# Mutating a minibinder against a bacterial macro domain

The target is a macro domain-containing protein from a Chloroflexota bacterium.

Target sequence: MKEITGNLWTYLASWVAITTNGVVKRDGSAVMGRGVALQAARRFPCLPYELGARIRQHGNRVFVFPHYRLYTLPVKHRYWEEADLDLIASSCRQLAAMVPPDQTVYLVRPGCGAGRLAWQDVRPVIAPILDDRFFIVYLPGQ

The starting binder, 77 residues long: MLTEEERSLFDEDGYIKADSPGNELSARIIELSIRFAIEKGMPREQIREYLEGLKEDLPPKFRPAIERLQRELEESR

This is the structural model for those sequences.
């Protein structure tokens, strides 16, 4: 697992992962919340409905959207909760198993934005799981 | 073929720009997104599969726009 400063969305020519929760609205759309998931919904207007359909069918787990070169990585069960370290670890194991060995994936610090976890608590949990295919992208001064 | 104004809604990778006024889902946004993907050379079979999935995933009010795009795709062979 490697850490770099930058903006996640400069890596759209590569594969990116966004952090998500498990709530689906009555109209079938996933609640995107704030942060990178909201930014993804603005870039991919159909994504909230595509994600909502998958959560309804398969539960709150990692999904891949090849047309977007995008993974969705659950860090919360419900958008109003703090991020769940056990869920983050499980999601990272799913992601590592799903990503092909020759694919690089860029993601933000899971659960450390709207999820309110400290990176110093998340990093030791996910660093043994995410190998060098994975780049954690963070802004200067985080 | 998209106009220059329509093209300006998208970045070089074919995604809607984060600050685009078209960030709320609409029939027009669906249509522009698909036409831009075609212009960027997405394989026809991949677009066909994507449109079929959207018909299942999106609210019913968007189905007429998706069906029009499916017809346009088959007529432009």
């Amino acid at each position: 697992m490697k850490e770099i400063t930058g903006n996640l969305w400069t890596y759209l020519a590569s594969w990116v992962a966004i952090t998500t929760n498990g709530v689906v609205k009555r109209d079938g759309s996933a609640v995107m919340g704030r942060g990178v998931a909201l930014q993804a919904a603005r870039r991919f207007p159909c994504l909230p409905y595509e994600l909502g359909a998958r959560i309804r069918q398969h539960g709150n787990r990692v999904f891949v959207f090849p047309h977007y070169r995008l993974y969705t990585l659950p860090v919360k069960h419900r958008y109003w909760e703090e991020a769940d370290l056990d869920l983050i670890a499980s999601s990272c194991r799913q992601l590592a198993a799903m990503v092909p060995p020759d694919q690089t994936v860029y993601l933000v610090r899971p659960g450390c934005g709207a999820g309110r976890l400290a990176w110093q608590d998340v990093r030791p949990v996910i660093a043994p799981i995410l190998d060098d295919r994975f780049f954690i992208v963070y802004l200067p001064g985080q | 073929m998209l106009t220059e104004e329509e093209r300006s809604l998208f970045d070089e990778d074919g995604y809607i720009k984060a600050d685009s006024p078209g960030n709320e889902l609409s029939a027009r946004i669906i249509e522009l997104s698909i036409r831009f993907a075609i212009e960027k050379g997405m394989p026809r079979e991949q677009i066909r599969e994507y449109l079929e999935g959207l018909k299942e995933d999106l609210p019913p009010k968007f189905r007429p726009a998706i069906e029009r795009l499916q017809r346009e795709l088959e007529e432009s062979r």

The site centres on target residues between R42 and R54, along with L12, A13 and H67 to R69, and mixes nonpolar, aromatic and charged side chains. All structures and binding changes here are a computational model's predictions, not observations.

## I29Y and D57Y

What happens when tyrosines replace binder I29 in helix 2 and D57 in helix 3?

The mutant is predicted to bind worse. Neither it nor the start can be placed reliably on the target, so contacts offer no explanation. The start remains the incumbent, the best design so far.

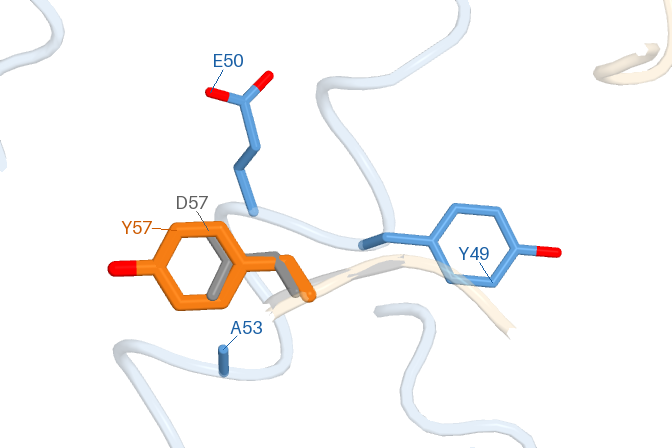
D57Y is shown with the old side chain in gray, the new one in orange, and target Y49, E50 and A53 in blue. Dashes in these pictures mark polar contacts in a single prediction; the discussion ignores those that don't recur across predictions.

## Y50R

How does arginine fare in place of binder Y50, in helix 3?

Predicted binding is stronger, and Y50R is kept. The binder now has a defined pose, in which R50 forms a salt bridge with target E50 and both hydrogen-bonds to and rests against target H67 and Y68. Arginine's flat, positive tip carries several hydrogen-bond donors, which probably suits an acid beside polar rings.

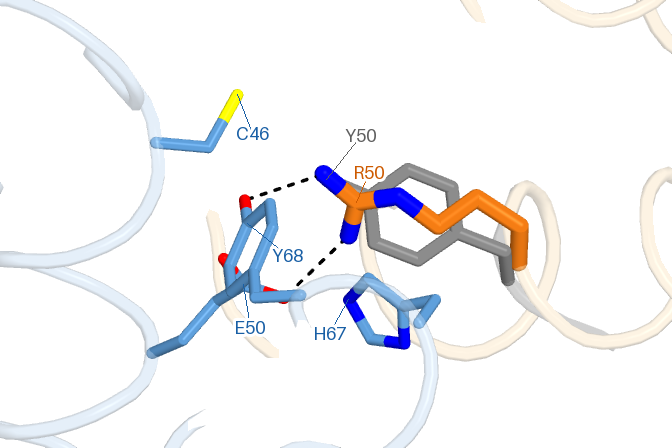
Y50R appears with target C46, E50, H67 and Y68.

## L58Y

Does L58Y, in a binder loop, help or hurt?

It is expected to hurt badly. L58 lies against target C46 and Y49, whereas the mutant has no reliable pose. The larger, hydroxyl-bearing ring may not fit where leucine does.

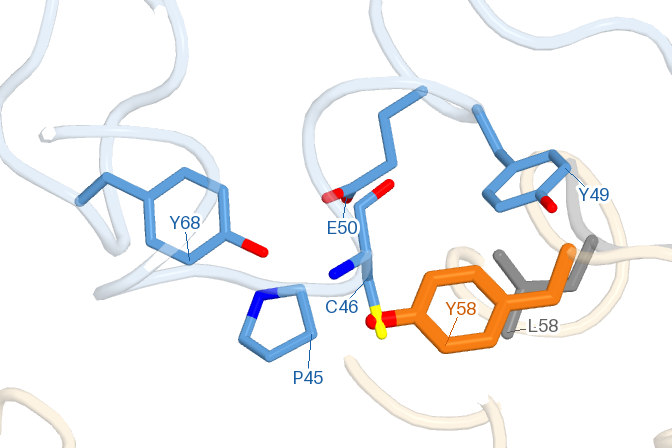
L58Y is laid onto the earlier pose, beside target P45, C46 and Y49.

## R50K

What follows from exchanging binder R50 for lysine?

Predicted binding is far weaker. R50 engages target E50, H67 and Y68, but with lysine the model cannot settle on a placement. Since both residues are positive, arginine's shape and extra hydrogen-bond donors appear to matter beyond charge.

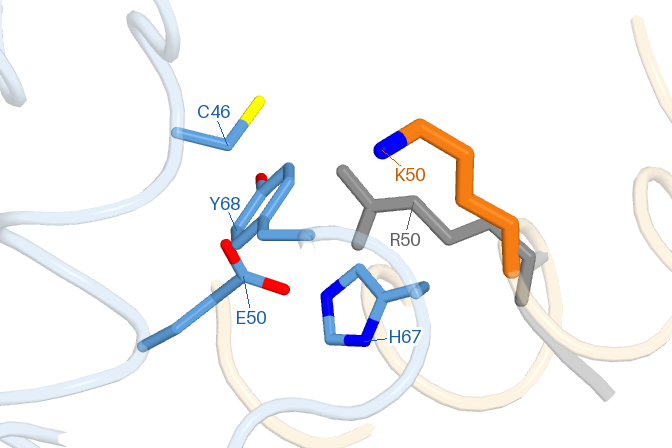
R50K is drawn with target C46, E50, H67 and Y68.

## D13E, Y15F, A18G and F36Y

How do the loop mutations D13E, Y15F and A18G fare with F36Y in helix 2?

This mutant is a better predicted binder and becomes the incumbent. Binder D13 has no lasting contact, but the longer E13 reaches target L12 and A13 and forms a salt bridge with R69. Without its hydroxyl, the ring at binder position 15 keeps target F44 and trades L12 for Y68.

Binder A18 rests on target R43, while G18 only grazes R42 and R43. Neither residue at binder position 36 holds a contact. E13 and F15 are plausible contributors, though neither is tested alone.

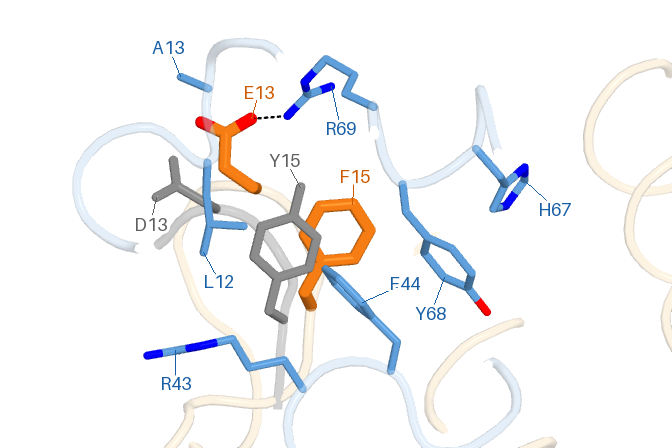
Y15F and D13E are shown with target L12, A13, F44, Y68 and R69.

## G22Q

What does glutamine do in place of binder loop residue G22?

By the model, it makes binding much less likely. G22 has no stable target contact, so lost contacts do not explain why the pose becomes uncertain. The loop may need glycine's small size or backbone freedom.

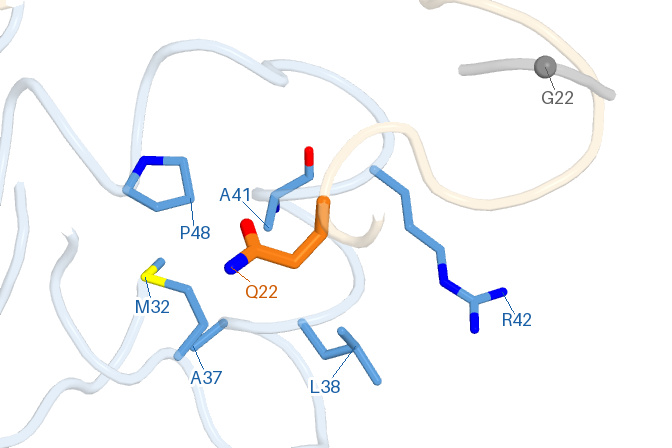
G22Q is overlaid on the earlier pose, near target L38, A41 and R42.

## D11Y, I16Y and D57K

What if the loop mutations D11Y and I16Y accompany D57K in helix 3?

The mutant is predicted to bind far worse, and it lacks a dependable pose. In the incumbent, D11 only brushes target L12, while I16 sits against target R43 and P45 and makes a backbone-to-backbone hydrogen bond with R43.

Binder D57 meets target E50 and A53 and pairs with R54. Lysine could ease repulsion from E50 but would forfeit that salt bridge. No single mutation can be blamed.

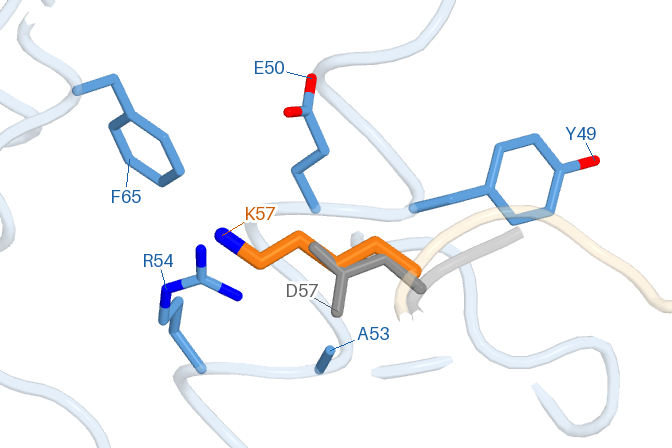
D57K is placed on the earlier pose, with target E50, A53 and R54.

## E13D, N23G and R50L

How does the binder respond to E13D and N23G in its loops, plus R50L?

Predicted binding weakens, and the pose shifts. Binder D13 loses the salt bridge to target R69 and just skims R43. G23 lacks N23's hydrogen bond to the backbone of target R42. L50 still touches target H67 but cannot make arginine's polar bonds.

Elsewhere, binder F15 moves from target F44 and Y68 to R42 and R43, and binder I16 loses its backbone bond. A new contact between binder I30 and target C46 apparently does not compensate.

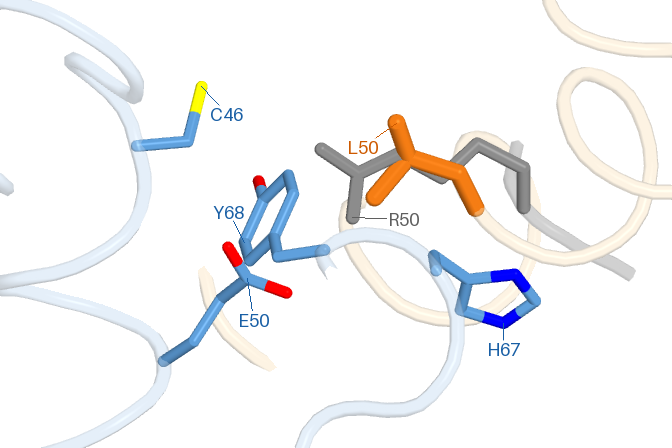
R50L appears beside target C46, E50, H67 and Y68.

## E13D, F15Y, I16M and R50Q

What comes of combining the loop mutations E13D, F15Y and I16M with R50Q?

The result is a much poorer predicted binder, with a different pose. Binder D13 makes a backbone hydrogen bond to target N7, and Y15 bonds to target N7 and R43. Binder M16 has no persistent contact, and Q50 lies on target P45. These contacts seem a poor exchange for the salt bridges to target R69 and E50.

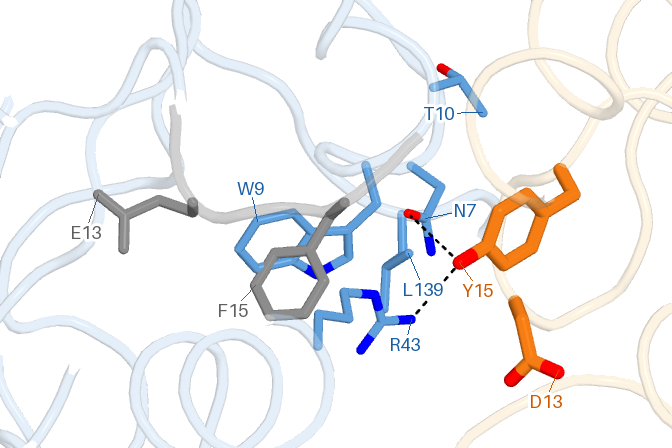
F15Y and E13D are shown with target N7, T10 and R43, the old binder laid onto the new pose.

## S33I and A65V

What is the effect of S33I in helix 2 with A65V in helix 4?

Predicted binding is far stronger, and both are carried forward. Contacts explain little: binder I33 only grazes target P45, and S33, A65 and V65 make no regular contact. The more hydrophobic side chains might instead stabilize the binder's own fold.

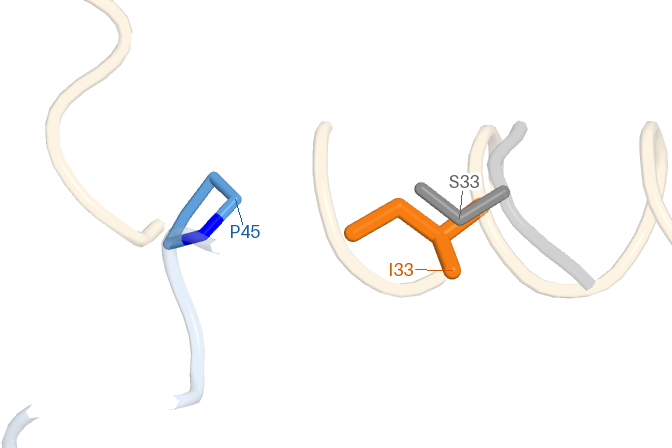
S33I is drawn with target P45.

## K17R, N23V and M42R

How do the binder loop mutations K17R, N23V and M42R fare together?

They are expected to help, and all join the incumbent. Their own contacts are faint: position 17 loses its light touch on target R43, position 23 still brushes target P45 but no longer target R42, and binder R42 now skims target H67.

Meanwhile, binder F15 gains packing against target H67, and binder I33 against target P45. The benefit may therefore be indirect.

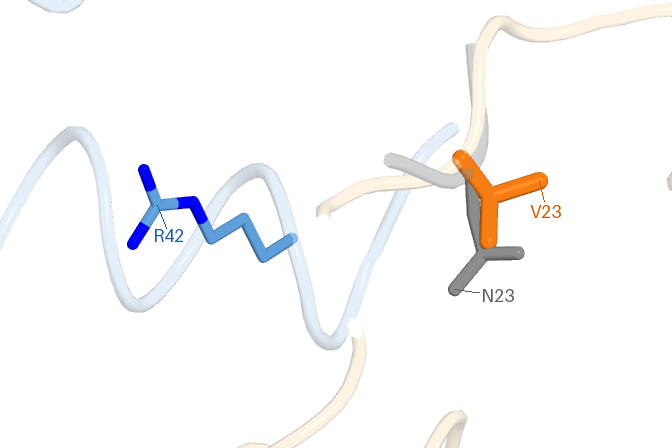
N23V is shown beside target R42.

## F15M, I29F and R50V

What happens with F15M in a loop, I29F in helix 2 and R50V in helix 3?

This mutant is far less likely to bind, by the model, and has no trustworthy placement. It removes the ring that meets target F44, H67 and Y68, and the arginine that bonds to target E50, H67 and Y68. Either loss could be costly, and enlarging binder I29, which lightly touches target P45, may also contribute.

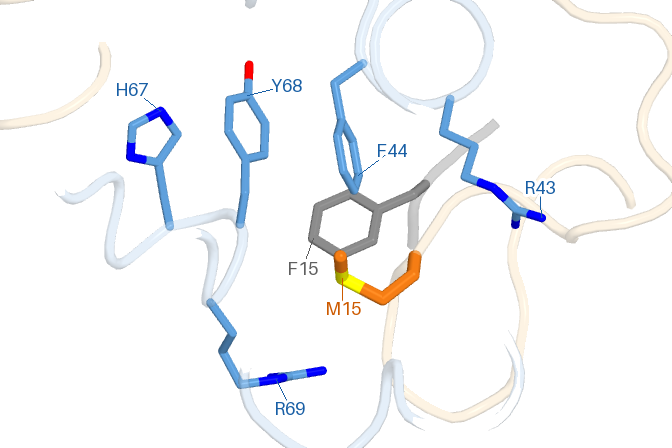
F15M appears with target F44, H67 and Y68.

## I33S

What does returning binder I33 to serine do?

Predicted binding is about the same, and the incumbent keeps I33. Serine gives up the packing on target P45, so that contact seems dispensable here. The earlier gain may owe more to A65V, although the binder has since changed elsewhere.

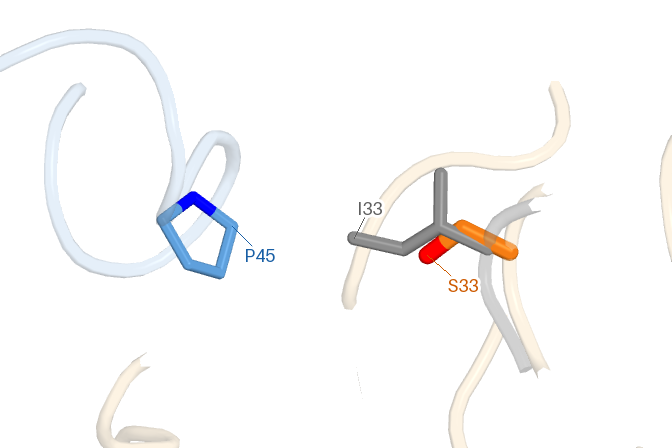
I33S is drawn beside target P45.

## G18Q, G22Y and L54Y

How do the loop mutations G18Q and G22Y combine with L54Y in helix 3?

Together they are expected to hurt. Binder Q18 swaps a slight contact with target R43 for packing on W9 and a hydrogen bond to Q39's backbone. Binder Y22 still grazes target R42, and Y54 still meets target C46.

However, binder R50 loses its salt bridge to target E50, and both it and F15 stop packing against target H67. The added bulk may displace these more useful contacts.

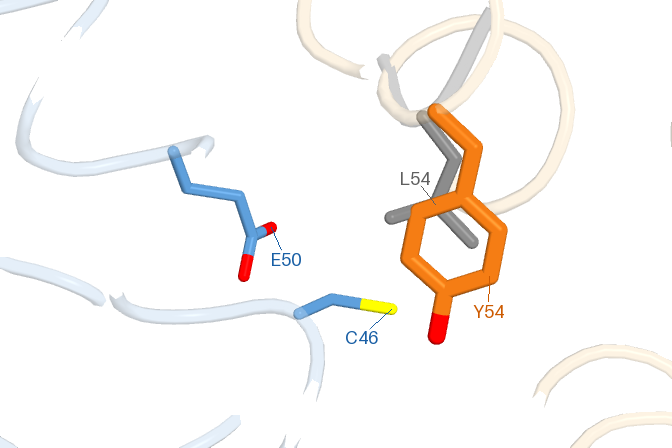
L54Y is shown with target C46 and E50.

## I16L, P43S, R50M and D57R

What follows from I16L and P43S in the loops, with R50M and D57R in helix 3?

Predicted binding is much weaker, and no clear pose emerges. Methionine cannot reproduce R50's polar bonds, and R57 would put a positive charge near target R54, the partner of binder D57. Leucine may also alter I16's fit on target R43 and P45, while binder P43 has no stable contact to lose. The effects cannot be separated.

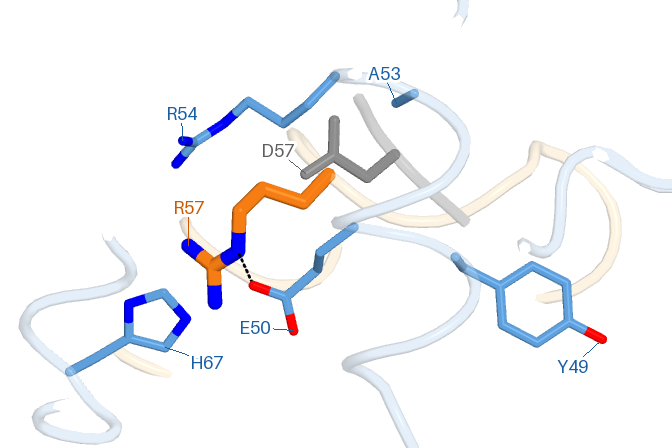
D57R appears with target E50, A53 and R54.

## F15E, I33M, R42Y and L54V

How does the binder fare with F15E and R42Y in its loops and I33M and L54V in its helices?

It is predicted to bind far worse. Binder E15 only skims target R43 and F44, probably because a carboxylate suits the aromatic patch poorly. Binder E13 loses its salt bridge, and I16 its backbone bond.

Binder M33 keeps target P45, V54 keeps target C46 and adds E50, and Y42 loses a faint contact with target H67. New packing by binder I16, I30 and R50 apparently cannot offset the losses.

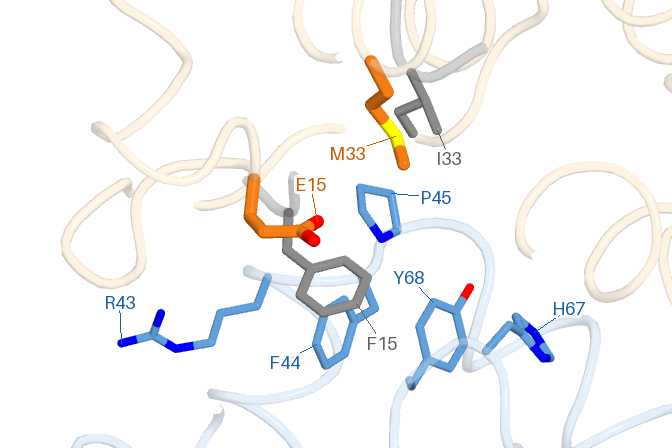
F15E and I33M are shown with target R43, F44, P45, H67 and Y68.

## The best design and what the target wants

The best design carries D13E, Y15F, K17R, A18G, N23V, S33I, F36Y, M42R, Y50R and A65V. It is predicted to bind far better than the start, with a confidently modelled interface.

Its sequence: MLTEEERSLFDEEGFIRGDSPGVELSARIIELIIRYAIEKGRPREQIRERLEGLKEDLPPKFRPVIERLQRELEESR

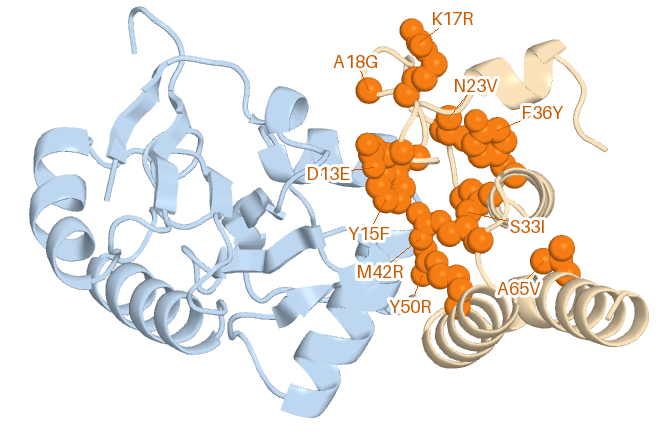
The final complex shows the target in pale blue and the binder in pale orange, with side chains that differ from the start as orange spheres.

The predictions most clearly favor arginine at binder position 50, bonding to target E50, H67 and Y68. They also favor leucine over tyrosine at 58, against target C46 and Y49. Binder L25, L54 and P59 add nonpolar packing on that stretch.

With less certainty, since the mutations come in groups, they favor glutamate at 13 for target R69, phenylalanine at 15 for target F44, H67 and Y68, isoleucine at 16 for target R43 and P45, and aspartate at 57 for target R54. Binder V65 may be worth keeping despite having no lasting contact, while position 33 accepts isoleucine or serine.

The predictions argue against replacing binder R50, even with lysine, or enlarging G22 or L58. More tentatively, they disfavor a negative charge at 15, a positive one at 57, and new contacts gained at the expense of the salt bridges or I16's backbone hydrogen bond.